Substitutions in a minibinder against a RusA family endonuclease

The starting design is an 80-residue helical minibinder that lays its first two helices against a RusA family crossover junction endodeoxyribonuclease from Neisseriaceae. Each change in binding reflects a computed assessment of a predicted structure; nothing here is measured.

Target sequence: MILLPYPISTNRYWRTFRGMTVVSKEAKAYKEQVAQIAQLSGCIKHNGDVSIDITLYPKRNKDGSPNAKVMDLDNCLKVVLDALQGVAYDNDKQIKRINARYGQEPKDGGAVFVVIEAFQAV

Starting binder sequence: QRERDERRREQARALAKMTKYIIRRLRKLRRNGKASRSARRIVRYYLRFFRQFVRDVGLDEFSLAEADFEEDEIEEEEEQ

Predicted starting complex, target first:
């Protein structure tokens, strides 16, 4: 498993410049953090198909409640799966199964709990 | 609810295992003079999340060993 920082928003990850979609400076910083975490965690790059399981933990408010503005799961997937490219796999075509859910309790600063495994078709 | 509790315990076990692993890697890096600021920050991040996770899920089988390691491995951030 790897524990990733709460993703930056899709609008901050990809920015529009003259009608083109570009990768932002913030996205590059997030990708670098992901790469450093993967390296220390012993995450190997998969050459075959993968199954990915993601749990998004909302940010914790000061009163202990989950932040109501938690990122949508699909937006979380867009950012996290992009950041894992070149780290856990080379090509998003390798992803044959995705499971995603919210975490039950919020965490300080939020987090993403990621499990990546070799996918074996039925 | 049983399935949610099983997932939380499974995640707690995986987190404890990974936290122990990255602490051992940090100790090896420190012995060799190669413990970077980013490596220390990542270990503290896992420990902070682990403490919260154990607090939220329950304390029984996962808290004691990691707590003892935490103080030894945290070290001052001012080792610059």
């Amino acid at each position: 498993m790897i524990l990733l920082p709460y993703p930056i928003s899709t609008n901050r990850y990809w920015r529009t410049f003259r009608g083109m979609t570009v990768v932002s400076k913030e996205a590059k910083a997030y990708k670098e953090q992901v790469a450093q975490i993967a390296q220390l965690s012993g995450c190997i790059k998969h050459n075959g198909d993968v199954s990915i399981d993601i749990t998004l933990y909302p940010k914790r408010n000061k009163d202990g409640s989950p932040n109501a503005k938690v990122m949508d799961l699909d937006n979380c997937l867009k950012v996290v799966l992009d950041a894992l490219q070149g780290v856990a796999y080379d090509n998003d075509k390798q992803i044959k199964r995705i499971n995603a859910r919210y975490g039950q309790e919020p965490k300080d600063g939020g987090a993403v709990f990621v499990v990546i495994e070799a996918f074996q078709a039925v | 609810q049983r399935e949610r509790d099983e997932r939380r315990r499974e995640q707690a076990r995986a987190l404890a295992k990974m936290t122990k692993y990255i602490i051992r890697r940090l100790r090896k890096l420190r012995r060799n003079g190669k413990a970077s600021r980013s490596a220390r920050r990542i270990v503290r991040y896992y420990l902070r999340f682990f403490r919260q996770f154990v607090r939220d899920v329950g304390l029984d089988e996962f808290s004691l060993a990691e707590a003892d390691f935490e103080e030894d491995e945290i070290e001052e951030e001012e080792e610059q």

Binder helix 1 runs from the target's Gln104 and Glu105 loop, across strand residues Thr55, Tyr57 and Phe113, to a helix ending at Leu40 and Ser41. Binder helix 2 returns over the target's Ile37 and Leu3 toward Lys107 and Arg60. Every substitution is made in the binder, and each design is built on and compared with the baseline, the best design so far.

1. R8A, Q11E and S38T are predicted to leave the binder holding the target less tightly. Ala8 gives up the arginine's hydrogen bond to target Gln104 and salt bridge to Glu105. Glu11 pairs with target Arg101 but abandons Thr55, Tyr57 and Phe113, while Thr38 rests on target Gln36. The new contacts apparently do not repay the losses.

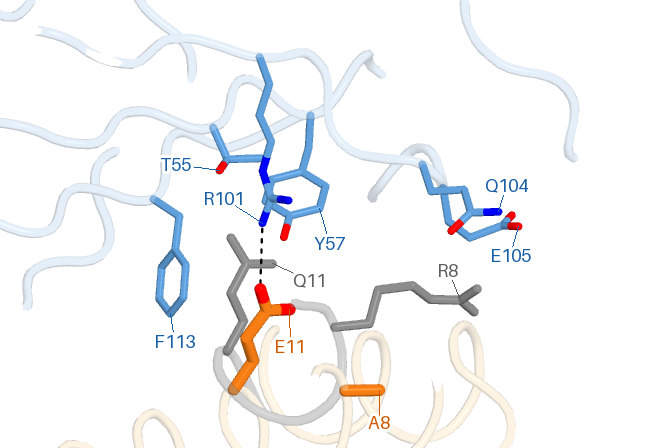
Q11E and R8A near target Thr55, Tyr57, Arg101, Gln104 and Glu105, with old side chains gray, new ones orange and target residues blue. The close-ups each come from a single predicted structure, whose polar contacts are dashed; the text goes by what most predictions agree on, which may be fewer bonds.

2. Q11E and Y45L, applied to this binder, yield a looser predicted binder. Glu11 keeps target Tyr57 and Phe113 but loses the hydrogen bond to Thr55. Tyr45 lies on target Leu3 and Leu4 and bonds to the Leu4 backbone, whereas the smaller leucine only grazes the surface. This site may need the reach of a ring.

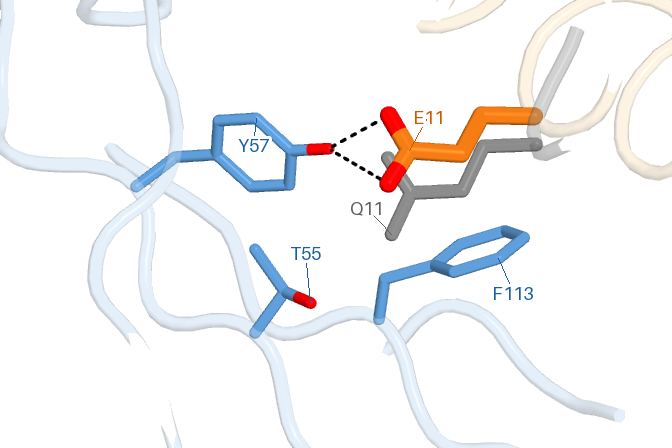
Q11E beside target Thr55, Tyr57 and Phe113.

3. Given S38A and Y46L, the design is expected to fall far short of the baseline in binding. Ser38 has little contact to lose. Tyr46, however, packs against target Met1, Leu3 and Ile37 and hydrogen-bonds to Ser41 and the Leu3 backbone. Leucine makes no such bonds and touches only target Gln36 and Ile37. The binder shifts, suggesting that the tyrosine helps fix its position.

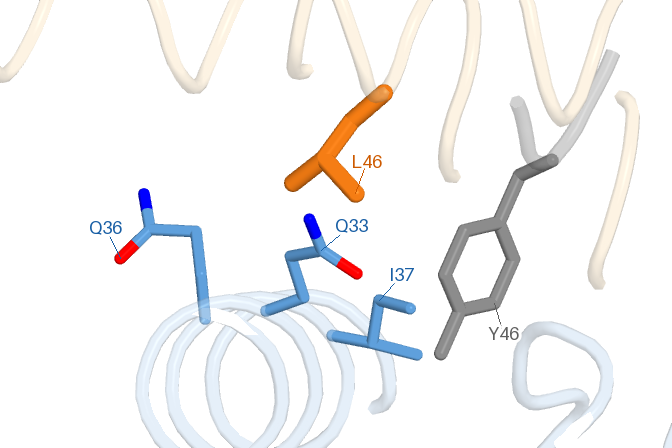
Y46L near target Gln33, Gln36 and Ile37, with the old binder laid onto the new pose.

4. The F53M and D56K design is predicted to bind much less avidly than the baseline. No reliable placement is found, so only the old contacts offer clues. Phe53 skims target Tyr57 and Lys107, and Asp56 forms salt bridges with target Arg60 and Lys107. A lysine there could turn attraction into repulsion.

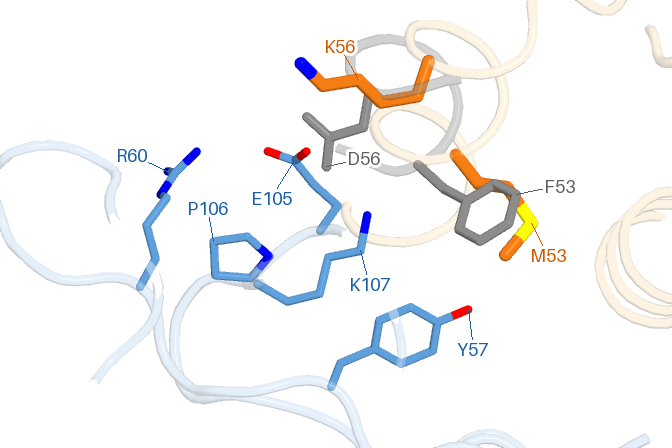
D56K and F53M near target Tyr57, Arg60, Glu105 and Lys107.

5. Swapped into the baseline, L15I, M18R and I22F severely impair predicted binding. Ile15 reaches target Phe113, and Phe22 adds target Ser41 to the isoleucine's contact with Leu40. Arg18, though, scarcely meets target Met1 and Ser41, where methionine packs, and binder Tyr46 loses those same partners. The broad tip of arginine may fit poorly, but its effect is not isolated.

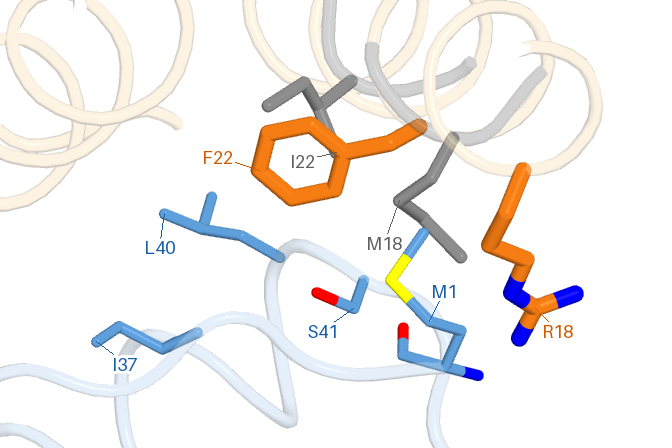
M18R and I22F near target Met1, Leu40 and Ser41.

6. As modelled, A14L and M18K leave the binder gripping the target more tightly. Leu14 packs against target Met1 and Phe113, which alanine hardly reaches. Lys18 preserves the methionine's packing on target Met1 and Ser41 and adds a hydrogen bond to the Ser41 backbone, although binder Tyr46 loses its bond to that serine. Better hydrophobic filling and a slender, polar-tipped chain may both contribute. This design becomes the baseline.

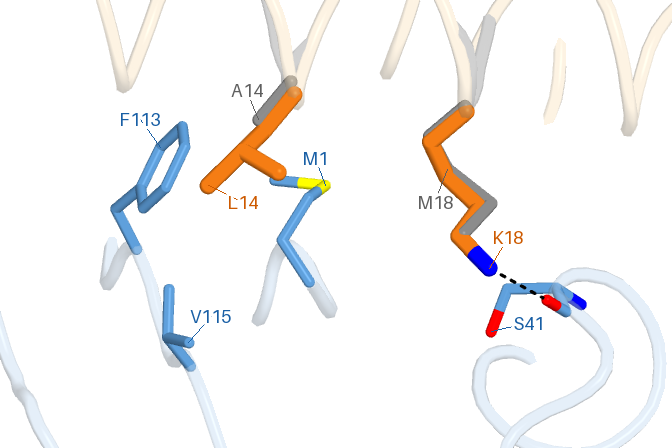
M18K and A14L near target Met1, Ser41 and Phe113.

7. Applied together, R7K, I42F and Y46M yield what is modelled as a far looser binder. Its position on the target is uncertain. In the baseline, Arg7 lies against target Arg101 and Ile42 nestles among target Gln36, Ile37 and Leu40, where phenylalanine may be too bulky. Methionine also lacks the hydroxyl with which Tyr46 can bond to the target's Leu3 backbone, echoing design 3.

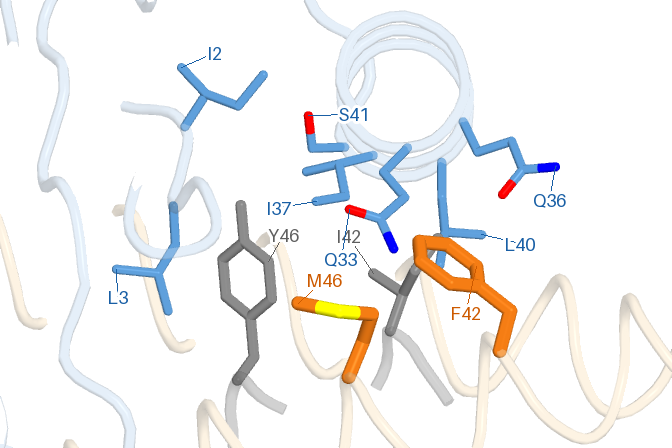
Y46M and I42F near target Leu3, Gln36, Ile37 and Leu40, with the variant laid onto the earlier pose.

8. With Q11E and Y45W, the design is expected to fall short of the baseline in binding. Glu11 retains the glutamine's contacts with target Thr55, Tyr57 and Phe113. Trp45 extends the packing on target Leu3 and Leu4 to Pro5 but forfeits the Leu4 backbone hydrogen bond, and binder Tyr46 leaves target Met1. These modest changes do not clearly explain the decline.

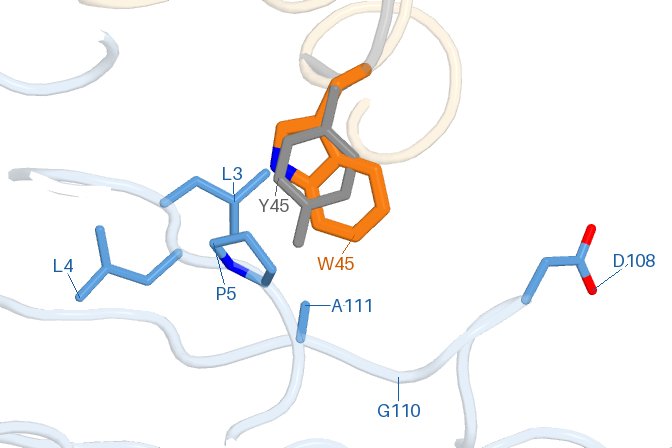
Y45W beside target Leu3, Leu4 and Pro5.

9. The R7Q and I22P design is predicted to bind far less avidly than the baseline. It has no dependable pose. Glutamine removes a positive charge beside target Arg101, which seems harmless in principle. Proline replaces an isoleucine resting on target Leu40 and Ser41 and, lacking a backbone NH, may disrupt binder helix 1.

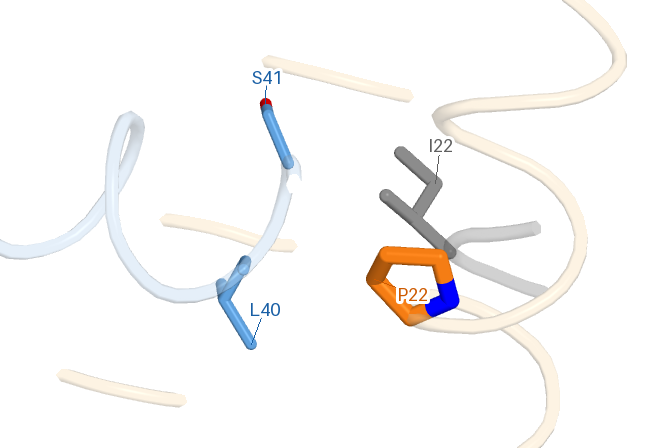
I22P beside target Leu40 and Ser41.

10. Introduced into the baseline, Q52G and R55W sharply impair computed binding. The complex cannot be placed with confidence. Gln52 hydrogen-bonds to target Arg60 and the Asp108 backbone and packs along Lys107 and Asp108. Glycine removes that side chain and tends to loosen helices. Tryptophan eliminates the like-charge approach of Arg55 to target Arg60, but any benefit is evidently outweighed.

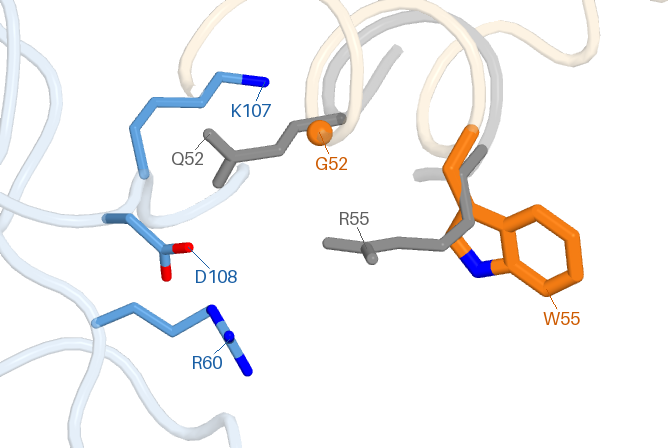
Q52G and R55W near target Arg60, Lys107 and Asp108.

11. R8N and V43W are expected to leave the binder holding the target about as tightly as before. Asn8 loses the arginine's links to target Gln104 and Glu105, and Trp43 finds no lasting partner where valine brushes target Leu40. Binder Leu15 and Phe53 gain packing on target Phe113 and Lys107, respectively. The Arg8 salt bridge thus appears dispensable here, which cautions against blaming R8A alone for design 1. The baseline is unchanged.

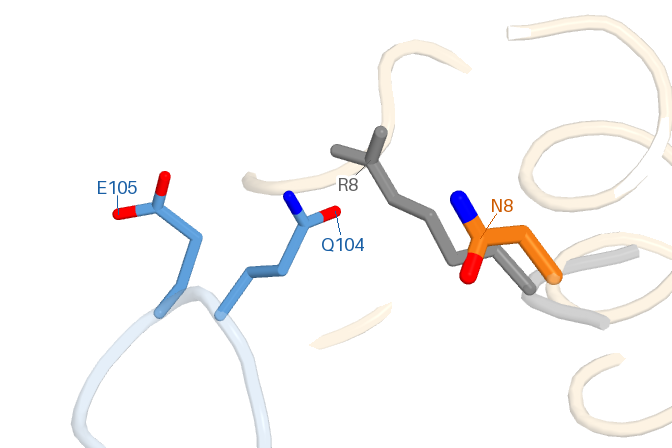
R8N near target Gln104 and Glu105.

12. Y45W and F49M, applied to the baseline, yield a tighter predicted binder. Trp45 again trades a backbone hydrogen bond for a span across target Leu3, Leu4 and Pro5. Met49 keeps only Leu3 from the phenylalanine's target partners, which include Tyr57, Lys107, Ala111 and Phe113. Binder Phe53 now packs on target Lys107 and Phe113, and binder Leu15 on target Leu3. Given design 8, the tryptophan's value may depend on its neighbors, with flexible methionine letting them settle. Both substitutions are carried forward.

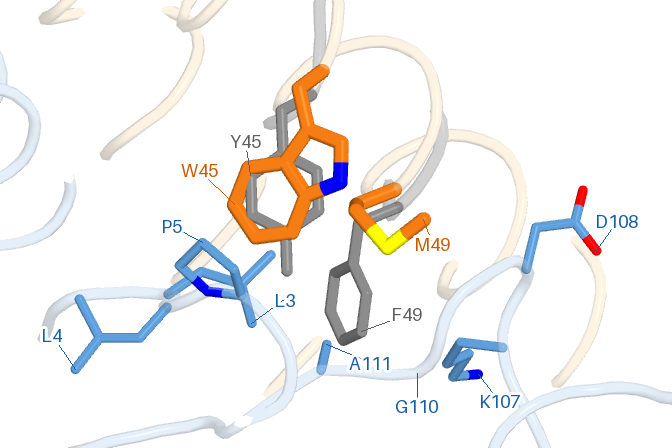
Y45W and F49M near target Leu3, Leu4, Pro5, Lys107 and Ala111.

13. Given Q11E, L15F and D72Q, the design is expected to surpass the baseline in binding. Phe15 spreads over target Met1, Leu3 and Phe113, where leucine packs only on Leu3. Glu11 keeps the glutamine's contacts, and position 72 stays clear of the target. Binder Lys18 also gains a hydrogen bond to the target's Met1 backbone. Since Q11E appears in designs 1, 2 and 8 as well, the added aromatic packing is the likeliest explanation, though it is not tested alone. All three substitutions enter the baseline.

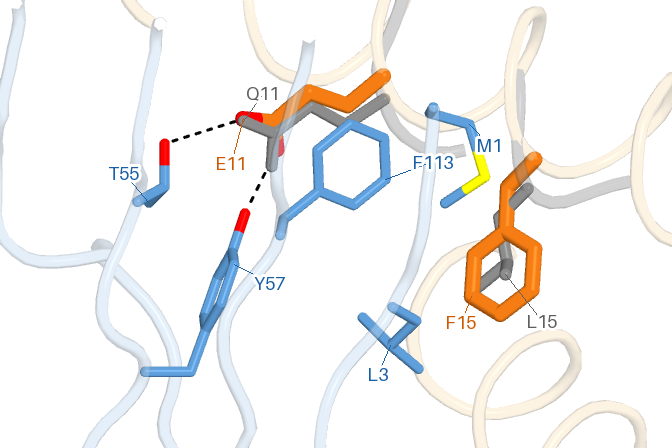
Q11E and L15F near target Met1, Leu3, Thr55, Tyr57 and Phe113.

14. The I22L and A39S design is predicted to bind less avidly than the baseline. Leu22 packs on target Leu40 and Ser41, while isoleucine in this baseline only grazes Leu40. Ser39, like alanine, touches target Leu40. The contacts do not account for the decline, although a hydroxyl may be a poor neighbor for that leucine.

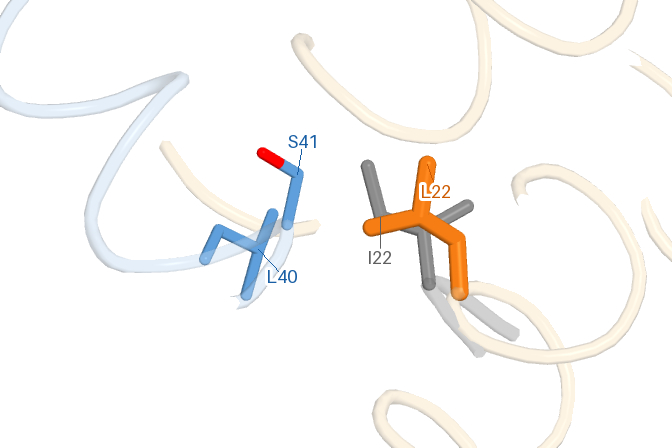
I22L beside target Leu40 and Ser41.

15. Swapped into the baseline, R8Y, K18P and A39S greatly impair predicted binding. Tyr8 exchanges the salt bridge to target Glu105 for hydrogen bonds to Gln104, and Ser39 stays on target Leu40. Pro18 keeps only packing on target Met1, losing the lysine's backbone bonds to Met1 and Ser41. Binder Glu11 also loses target Thr55 and Phe113, consistent with proline distorting helix 1.

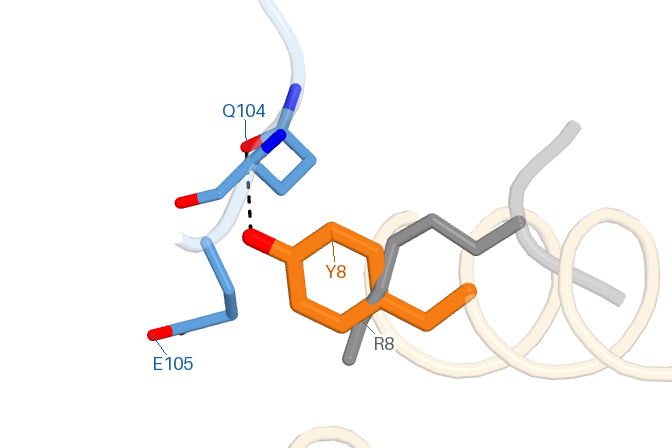
R8Y near target Gln104 and Glu105.

16. As modelled, R37P and I74A leave the binder attached less tightly. Neither position holds a steady target contact before or after. Yet binder Leu14 loses target Phe113, and binder Lys18 loses its bond to the target's Met1 backbone. The effect is presumably indirect, perhaps through proline altering helix 2 or alanine weakening the binder's own packing.

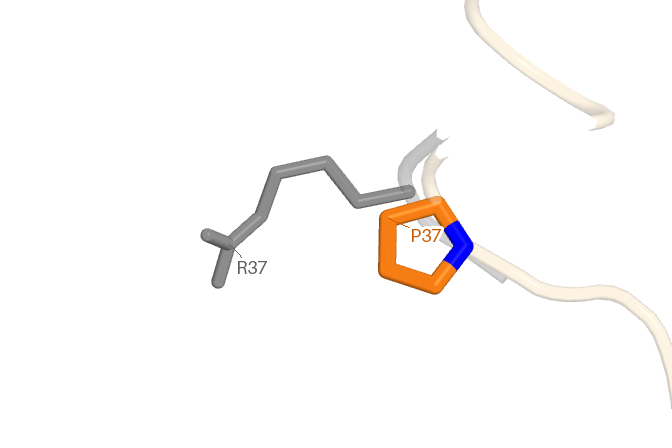
R37P, with no target residue close enough to be drawn.

17. Y21Q and A39W, applied to the baseline, yield a much looser predicted binder. Tyr21 covers target Ser41 and Gly42, while glutamine only brushes Ser41. Trp39 adds target Gln39 to the alanine's contact with Leu40, but binder Leu14 comes off target Met1 and Phe113, and binder Glu11 loses target Thr55. The large ring may wedge the partners apart, compounding the lost tyrosine contact.

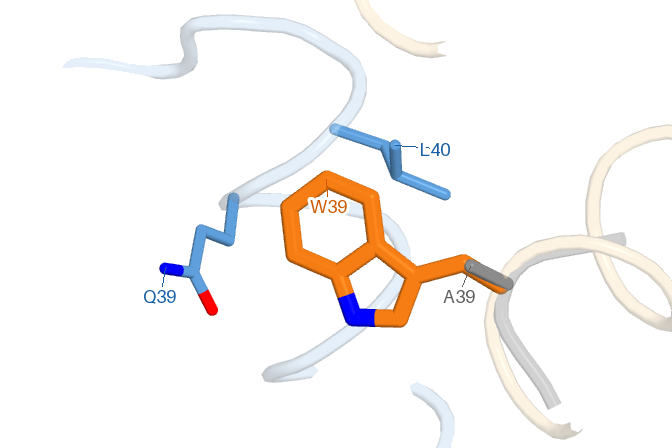
A39W beside target Gln39 and Leu40.

18. With E11K, Y21F and I42L, the design is expected to fall far below the baseline in binding. Phe21 still covers target Ser41 and Gly42, and Leu42 still meets target Gln36, Ile37 and Leu40. Lys11 retains some packing but loses the hydrogen bonds to target Thr55 and Tyr57 and brings positive charge near target Arg101. The charge reversal is therefore the most plausible cause.

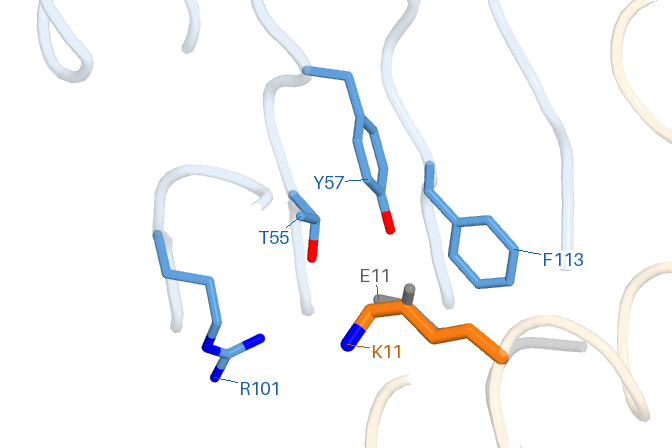
E11K near target Thr55, Tyr57, Arg101 and Phe113.

The best design overall is design 13, which carries Q11E, A14L, L15F, M18K, Y45W, F49M and D72Q. Its interface is modelled with confidence, and it is predicted to bind far better than the starting design.

Final binder sequence: QRERDERRREEARLFAKKTKYIIRRLRKLRRNGKASRSARRIVRWYLRMFRQFVRDVGLDEFSLAEADFEEQEIEEEEEQ

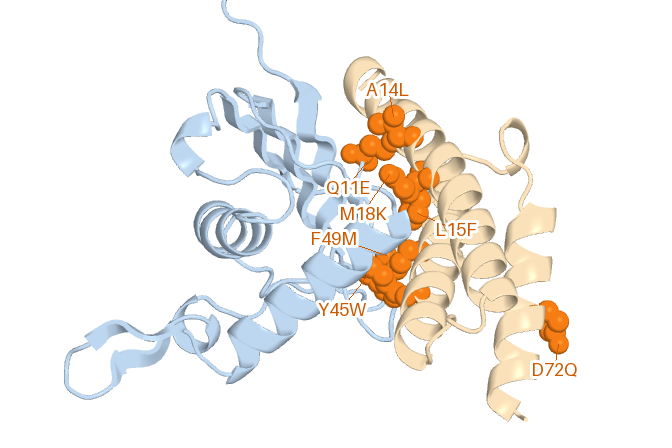
The final complex, with the target pale blue, the binder pale orange and side chains that differ from the start as orange spheres.

Because the substitutions come in groups, the preferences at individual positions remain inferences. The predictions favor thorough hydrophobic coverage of the target's Met1, Leu3 and Phe113, supplied by binder Leu14, Phe15 and Phe53, with flexible Met49 beside a Trp45 that reaches target Pro5. Around this patch they favor well-placed polar groups: Tyr46 and Lys18 bonding to the target backbone, and glutamate or glutamine at position 11 bonding to target Thr55 and Tyr57. Binder Gln52 and Asp56 suit the target's basic Arg60 and Lys107. Along the target helix that carries Leu40, the preferred binder residues are small Ala39, branched Ile22 and Ile42, and aromatic Tyr21. Binder position 8 appears more forgiving.

The predictions disfavor lysine at binder positions 11 and 56, arginine at 18, replacement of Tyr46, bulky rings at 39 and 42, and proline or glycine in the contacting helices. A new contact seems worthwhile only if the rest of the binder stays seated on the target.